Recognition of an Enterococcus DUF961 protein by a nanobody

A threonine on a beta strand marks this site on the DUF961 domain-containing protein from Enterococcus. All three binding loops (CDRs) of the starting nanobody reach it, through both side chains and backbone. The structures and binding effects described here are computed, and none is a laboratory measurement.

Target sequence: MDYLKLKPKETFGTLSFVGKPIKGAEYMQGSGQDRKHVGNYVRMLSSRQAETLEFIVDPRINLSEFKFGDVVTIEDVKAEPMVEATRNGAIKGWRLFVQSIKKGNA

Starting nanobody: EVQLVESGGGLVQPGGSLTLSCAASGSIFGIDLMAWYRQAPGKKRELVAGIFSDGYIDYMDSVKGRFTISRDNAKNSVYLQMNSLRAEDTAVYYCAAFGPYNRGRGYWGQGTLVTVSS

Here is the predicted structure of the unmutated complex.
């Protein structure tokens, strides 16, 4: 799979933890009996860009250690394009995978 | 283009209450989060409360149980009810609107001052 490697600080600036989606918090890959839990969605805020962001984090990361409004640092962000099946490869957005999240300096 | 206008700030005694309002002019279509931030003199701006378009609401720990964020879609407005105010709640409060990544622009209001003092 082709990913764009992003530099988090240069791309998003300061990130704040805001929680998980009410629905669809688990990211699954595969279909039917081969479906696997690959990550968990987490919401962040980029105050510089004034954007909400959804990242997919490794399911082994314990998100309960983070509180609403915590400044966080993330590493090894990979962006996967989301394409519409009916638009011949048109990109409709990005899926953002993250290998680690740590509480940052406030 | 959206403009956010805060109101309701003022001087209040410790233990008092205030309601802040944030009126949005223009369409808030595509906005994913409405939030309140605050900035006290000499301190960094901090996230106080947020309400997402899917109904998720959360608060910073120091205001939980005292502050309530709400939204009135018919009036295109967001509110922050602040109860049991303390001196440390003194700050300029900002309303902010956040669009989802790659979808829209975010917006900030100009702020409203809340002073909690005897």
């Amino acid at each position: 799979m082709d990913y764009l490697k992003l530099k988090p600080k240069e791309t998003f600036g300061t990130l704040s933890f805001v929680g998980k989606p009410i629905k669809g918090a688990e990211y699954m890959q595969g279909s039917g009996q081969d479906r696997k839990h690959v990550g968990n969605y987490v919401r962040m805020l980029s105050s510089r860009q004034a954007e909400t962001l959804e990242f997919i984090v490794d399911p082994r990361i314990n998100l309960s250690e983070f509180k609403f409004g915590d400044v966080v640092t993330i590493e090894d962000v990979k962006a996967e394009p989301m394409v519409e099946a009916t638009r011949n490869g048109a990109i409709k957005g990005w899926r953002l995978f993250v290998q680690s999240i740590k509480k940052g300096n406030a | 283009e959206v403009q956010l206008v805060e109101s309701g700030g003022g001087l209040v005694q410790p233990g008092g209450s205030l309601t802040l309002s944030c009126a949005a002019s223009g369409s808030i279509f595509g906005i994913d989060l409405m939030a309140w931030y605050r900035q006290a003199p000499g301190k960094k701006r901090e996230l106080v409360a947020g309400i997402f378009s899917d109904g998720y609401i959360d608060y910073m720990d120091s205001v939980k149980g005292r502050f309530t964020i709400s939204r009135d879609n018919a009036k295109n407005s967001v509110y922050l009810q602040m109860n049991s105010l303390r001196a440390e709640d003194t700050a300029v409060y900002y309303c902010a609107a956040f669009g989802p990544y790659n979808r829209g622009r975010g917006y900030w209001g100009q702020g409203t001052l809340v002073t909690v003092s005897s």

Numbering runs sequentially along each chain and follows no antibody scheme. The threonine is the target's T52, which, with nearby A50, forms backbone hydrogen bonds to CDR3. That loop also reaches a hydrophobic cluster of target F12, L53, W94 and L96, while CDR2 covers target V18, I22, R43 and F68. Each candidate is built on the current lead, initially the starting nanobody, and compared with it.

The first candidate carries F98L in CDR3, where the phenylalanine rests against target L45, A50 and E51. The replacement is predicted to weaken binding, and the lead stands. No reliable bound arrangement emerges. Leucine is still hydrophobic, so the loss suggests that this surface prefers the breadth of a flat ring.

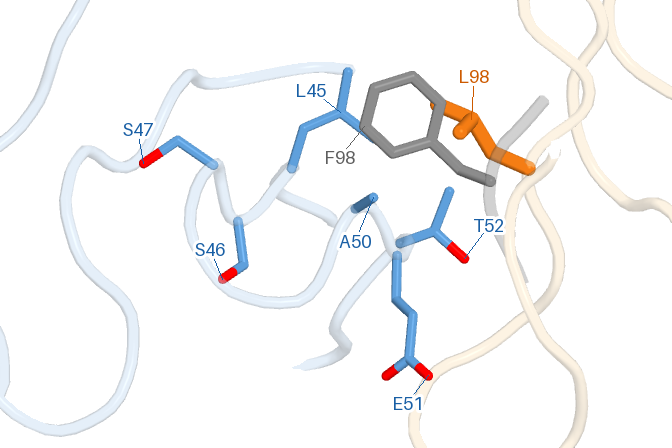
F98L beside target L45, A50 and E51, with the old side chain gray, the new one orange and target residues blue. These views use one predicted model apiece and draw its polar contacts as dashes; some don't hold up in repeat predictions, and the text doesn't count them.

F98R+R103S changes the same phenylalanine along with an arginine that hydrogen-bonds to the backbone of target K92. Adding the pair should make binding much weaker, and it is dropped. The nanobody cannot be placed with confidence. A charge beside target L45 and the loss of a hydrogen bond could both contribute.

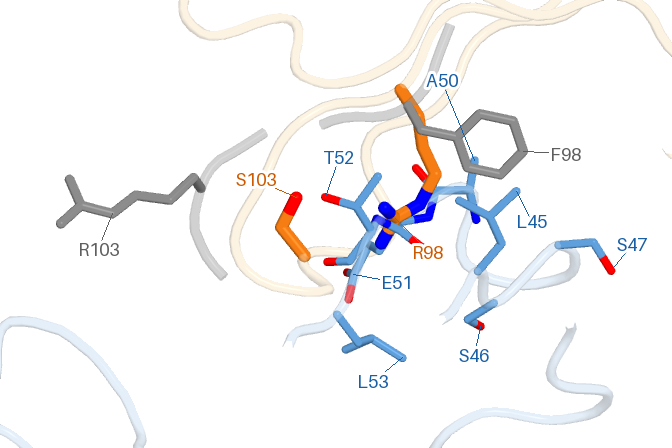
F98R+R103S laid onto the lead's pose, near target L45, A50, E51 and L53.

Y56H+F98Y again alters the ring over target L45, together with a CDR2 tyrosine that touches target I22 and hydrogen-bonds to the V18 backbone. The predicted outcome is a large loss of affinity, so neither is kept. The bound geometry is uncertain. The added hydroxyl may be awkward to bury, or histidine may cover less of the target than tyrosine does.

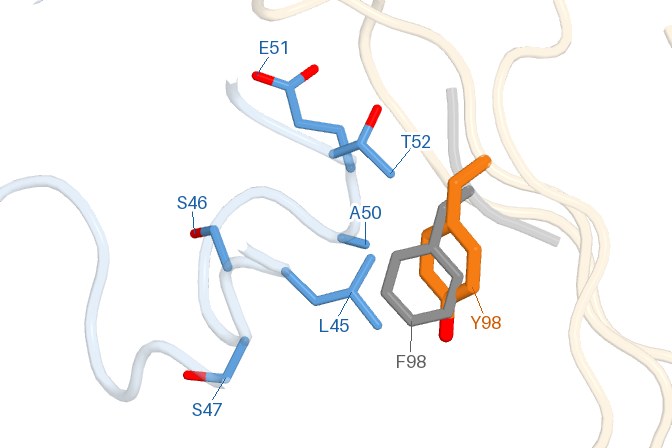
F98Y with target L45, A50, E51 and T52.

In G99E+Y101F, the original glycine pairs its backbone with target A50 and T52, and the tyrosine lies in the hydrophobic cluster while bonding to the T52 backbone. The change decreases computed affinity and is set aside. Without a dependable structure, the cost cannot be assigned to the new charge or the missing hydroxyl.

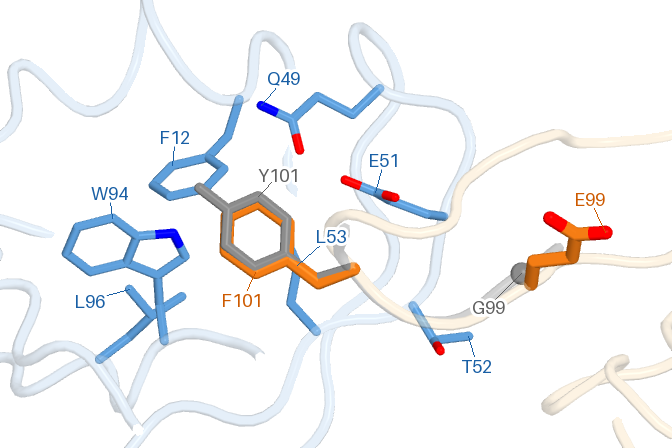
G99E+Y101F with target F12, T52, L53, W94 and L96.

Y101W replaces only that tyrosine, the neighbor of target F12, L53, W94 and L96. It seems to enhance affinity in the predictions, and the candidate becomes the current lead. Tryptophan keeps the backbone bond to T52 and the contacts with F12, L53 and L96, trading W94 for T11 and E51. Its larger ring system probably fills this part of the target more completely.

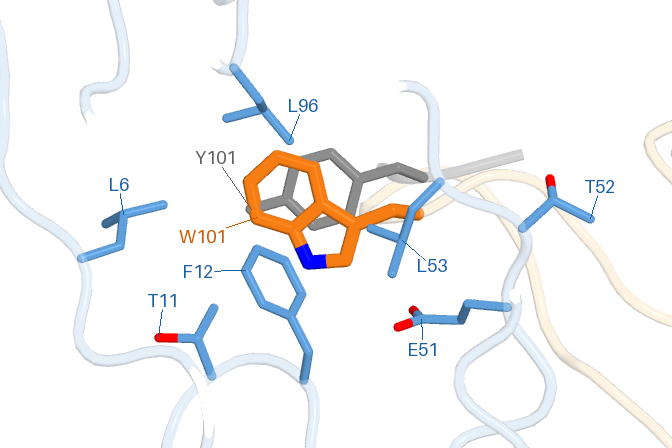
Y101W among target T11, F12, E51, L53 and L96.

F52Y+G99N alters a CDR2 phenylalanine lying against target V18 and R43, and the glycine paired with target A50 and T52. Following these replacements, the modelled complex shows severely impaired binding, and the lead is unchanged. The nanobody sits differently: its Y52 meets target I22, while its N99 lacks the backbone bonds and only grazes target R43. The extra hydroxyl may not fit the original arrangement, though it is not tested alone.

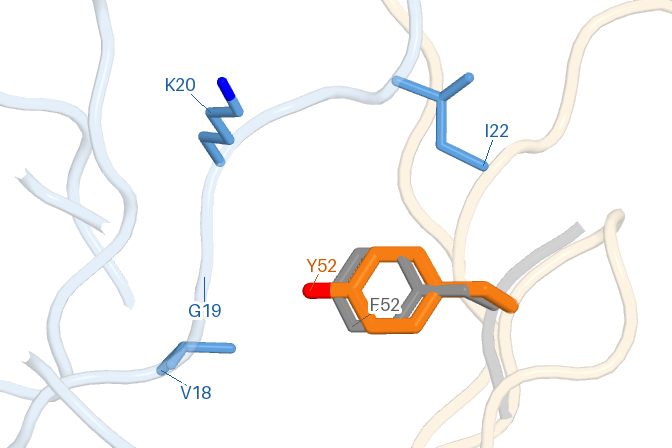
F52Y near target V18 and I22, with the old binder laid onto the new pose.

Y59I+F98V replaces a CDR2 tyrosine that just brushes target F68, and the ring that now covers target L45, A50, E51 and T52. The pair is predicted to weaken binding greatly and is discarded. No trustworthy pose results. Short, branched valine is the likelier cause, given the earlier loss with leucine there.

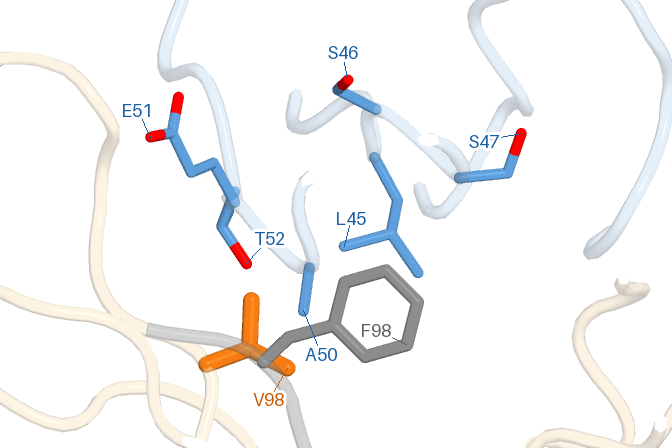
F98V with target L45, A50, E51 and T52.

P100D changes a CDR3 proline in faint contact with target T52. It should make binding weaker, and proline stays. Aspartate touches T52 just as lightly, while binder W101 gains a hydrogen bond to target E51, and binder N102 meets target G93 and bonds to the W94 backbone. These gains do not explain the loss. Proline's rigidity may help hold the loop in shape.

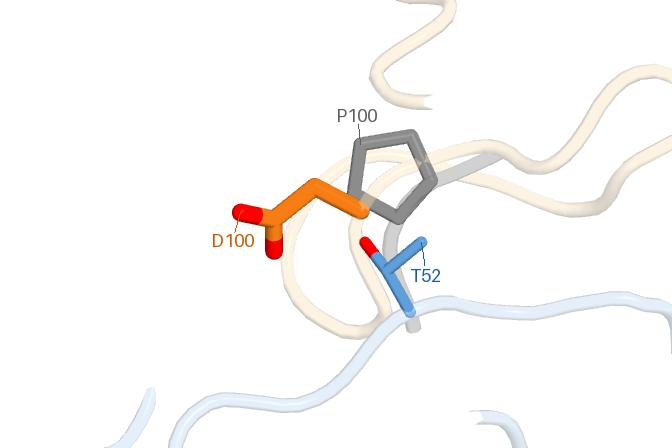
P100D beside target T52.

F98R+G99M replaces both the ring over target L45 and the adjacent backbone-paired glycine. The predicted outcome is a loss of affinity, so the lead holds. Arginine touches target L45 and A50 and bonds to the A50 backbone, but leaves E51 and T52. Methionine keeps backbone bonding to T52 only. Elsewhere, binder D54 gains contact with target I22, while framework K44 loses its bond to target A106 and framework L47 leaves target G69. Poorer coverage of the strand may outweigh the gains.

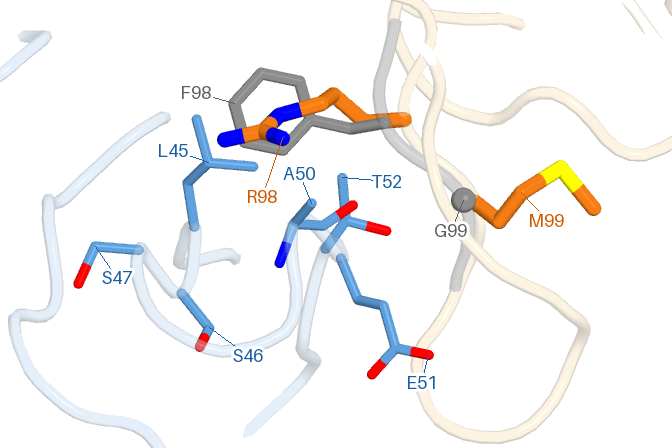
F98R+G99M with target L45, A50, E51 and T52.

D58I+G99H changes a CDR2 aspartate lying against target F68, plus the glycine bonded to target A50 and T52. Computed affinity falls sharply, and the pair is not retained. The binding mode is unresolved, so contacts offer no explanation, although isoleucine might seem a natural partner for an aromatic ring.

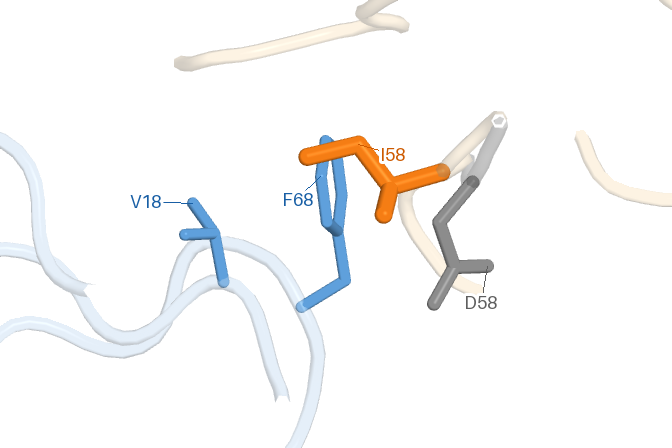
D58I laid onto the lead's pose, near target V18 and F68.

G99E+R105S alters that glycine again, with a CDR3 arginine that has no consistent target partner. The pair seems to diminish predicted affinity and is left behind. Glutamate keeps the backbone bond to target T52 but not to A50, and serine skims target Q49, A50 and E51. CDR2 gains contacts with target G19 and I22, while the framework loses links to L45, G69 and A106. Both candidates with glutamate here fare worse, perhaps because target E51 carries a like charge nearby.

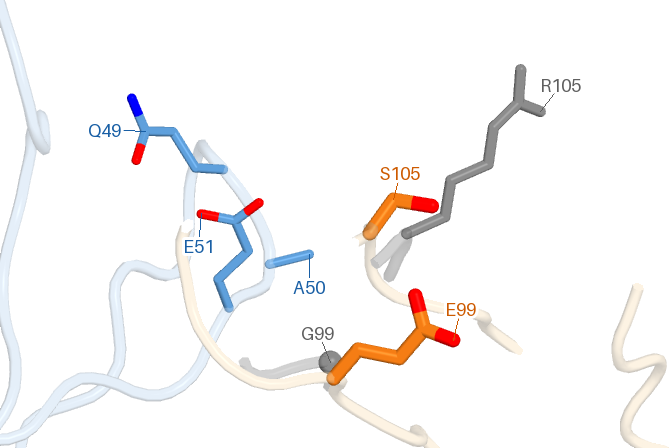
G99E+R105S with target Q49, A50 and E51.

G50F+R105F replaces a CDR2 glycine that scarcely reaches target F68, and the same unengaged arginine. Afterward the modelled complex shows greatly impaired binding, and the lead remains. No convincing placement is found. A ring may overcrowd the space beside binder position 50, but the second replacement could also be responsible.

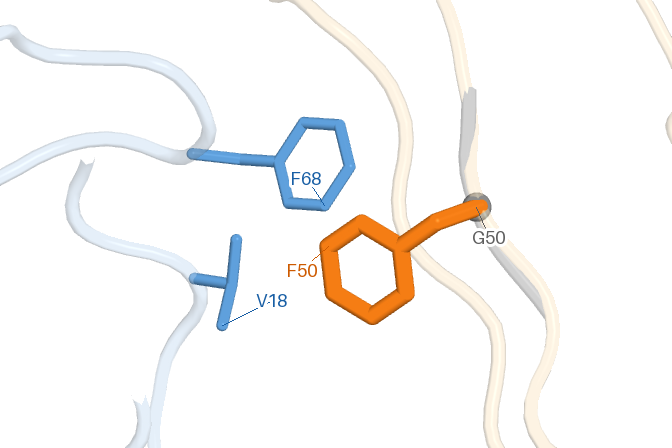
G50F laid onto the lead's pose, near target V18 and F68.

Y56F+G99N changes the tyrosine that touches target I22 and bonds to the V18 backbone, along with the glycine paired to the target strand. The combination is predicted to strengthen binding, and both join Y101W in the current lead. Phenylalanine gives up the hydrogen bond and lies against both V18 and I22. Asparagine preserves the backbone bonds to target A50 and T52, and binder R105 now meets target Q49. A nonpolar ring plausibly suits the two aliphatic residues, although neither replacement can be credited alone. Asparagine's acceptance here also casts more suspicion on the earlier F52Y.

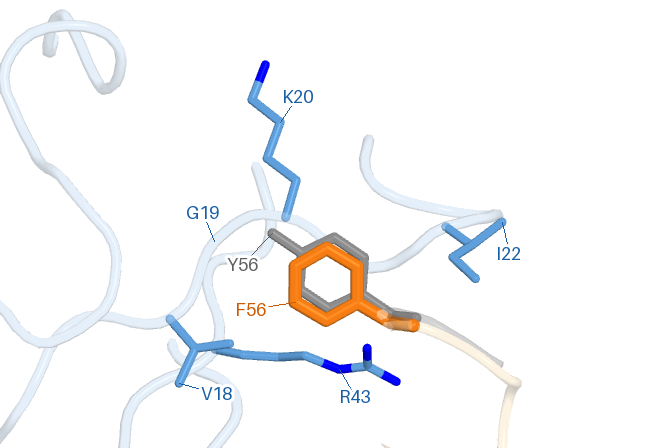
Y56F with target V18, I22 and R43.

L33H+G55P replaces a CDR1 leucine touching target L45 and T52, and a CDR2 glycine at the edge of target I22. It should make binding far weaker and is rejected. The nanobody shifts, leaving histidine in glancing contact with target R43 and proline without a steady partner. Binder D32 loses target T52, and binder F56 loses target I22. A polar ring may suit the L45 surface poorly, or proline may distort CDR2.

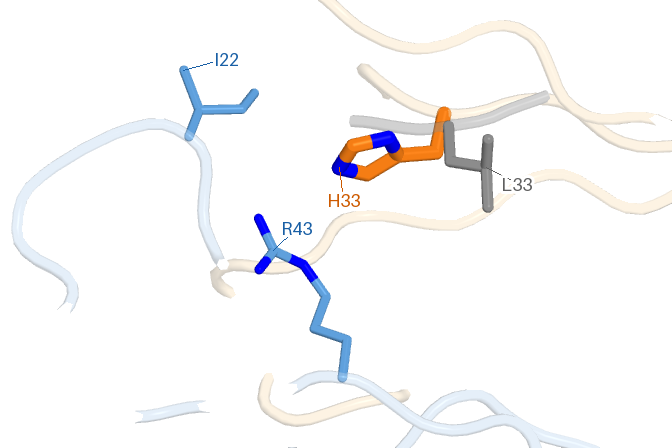
L33H near target I22 and R43, with the old binder laid onto the new pose.

W101Y+G106E changes the tryptophan, now among target L6, F12, L53, W94 and L96, and a CDR3 glycine whose backbone pairs with target Q49 and A50. The predicted outcome is a large loss of affinity, and the lead is kept. No well-defined complex emerges. Returning to tyrosine probably surrenders the earlier gain, and glutamate may also disturb the backbone pairing.

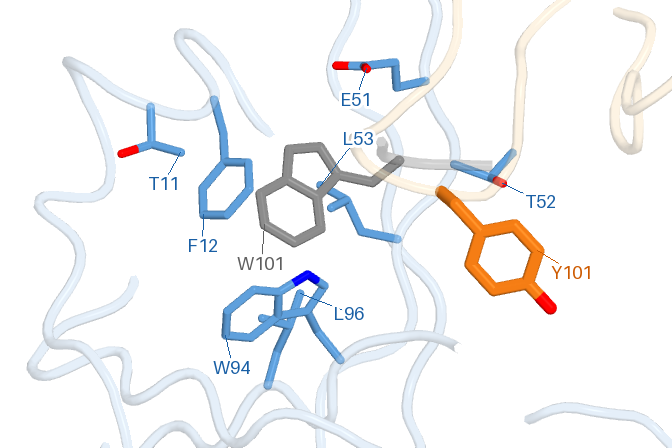
W101Y laid onto the lead's pose, among target F12, L53, W94 and L96.

F52V+D58T replaces the CDR2 ring touching target V18, R43 and T52, and the aspartate beside target F68. The change markedly decreases computed affinity and is not carried forward. Its geometry is too uncertain to read. Valine may be too small to span those three residues, though the aspartate's loss could matter too.

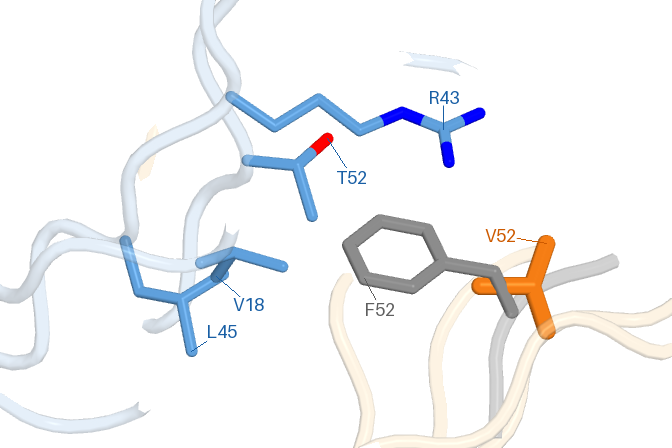
F52V laid onto the lead's pose, near target V18, R43 and T52.

L33F+A97M alters the leucine against target L45 and T52, and a CDR3 alanine in marginal contact with target A50. The pair seems to enhance predicted affinity and enters the current lead. Phenylalanine retains both contacts and also reaches target F68. Methionine still only brushes A50, and binder W108 loses its contact there. The wider hydrophobic reach at position 33 is a plausible reason, but the two effects are not separated.

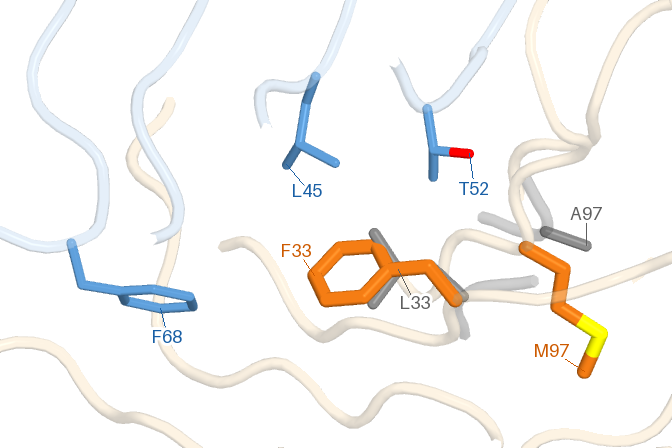
L33F+A97M with target L45, T52 and F68.

The best design overall carries L33F+Y56F+A97M+G99N+Y101W. It is predicted to bind far better than the starting nanobody, and its interface is modelled with confidence.

Final nanobody: EVQLVESGGGLVQPGGSLTLSCAASGSIFGIDFMAWYRQAPGKKRELVAGIFSDGFIDYMDSVKGRFTISRDNAKNSVYLQMNSLRAEDTAVYYCAMFNPWNRGRGYWGQGTLVTVSS

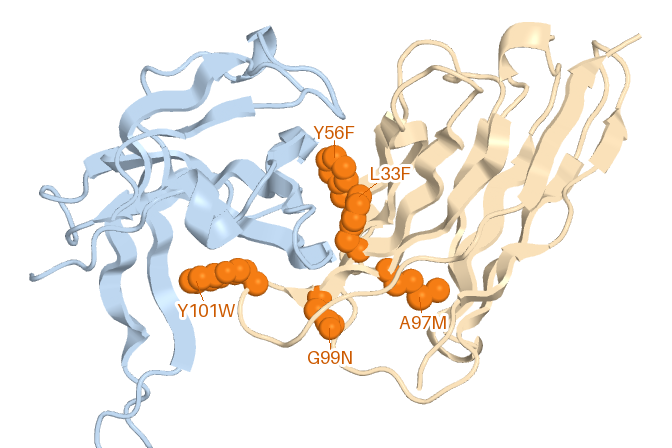
The whole final complex, with the target pale blue, the binder pale orange and side chains that differ from the start as orange spheres.

The predictions favor a binder that pairs its backbone with the target around T52 and surrounds that pairing with aromatic rings. Binder positions 99 and 106 supply the bonds to target Q49, A50 and T52, with asparagine or glycine at 99 and glycine at 106. The clearest preferences, each tested alone, are tryptophan at 101 for the hydrophobic cluster, phenylalanine at 98 over target L45 and A50, and proline at 100. Paired replacements give more tentative support to phenylalanine at 33, 52 and 56, facing the target surface of V18, I22, L45 and F68. Binder D32 bonds to target T52, and binder D54 and D61 form salt bridges with target R43 and K67, though none of these aspartates is varied.

The predictions disfavor smaller or more polar residues at binder position 98, and every candidate that adds an acidic residue to CDR3. Pairs that replace binder F52 or D58, or introduce histidine at 33, phenylalanine at 50 or proline at 55, are also expected to bind much more weakly.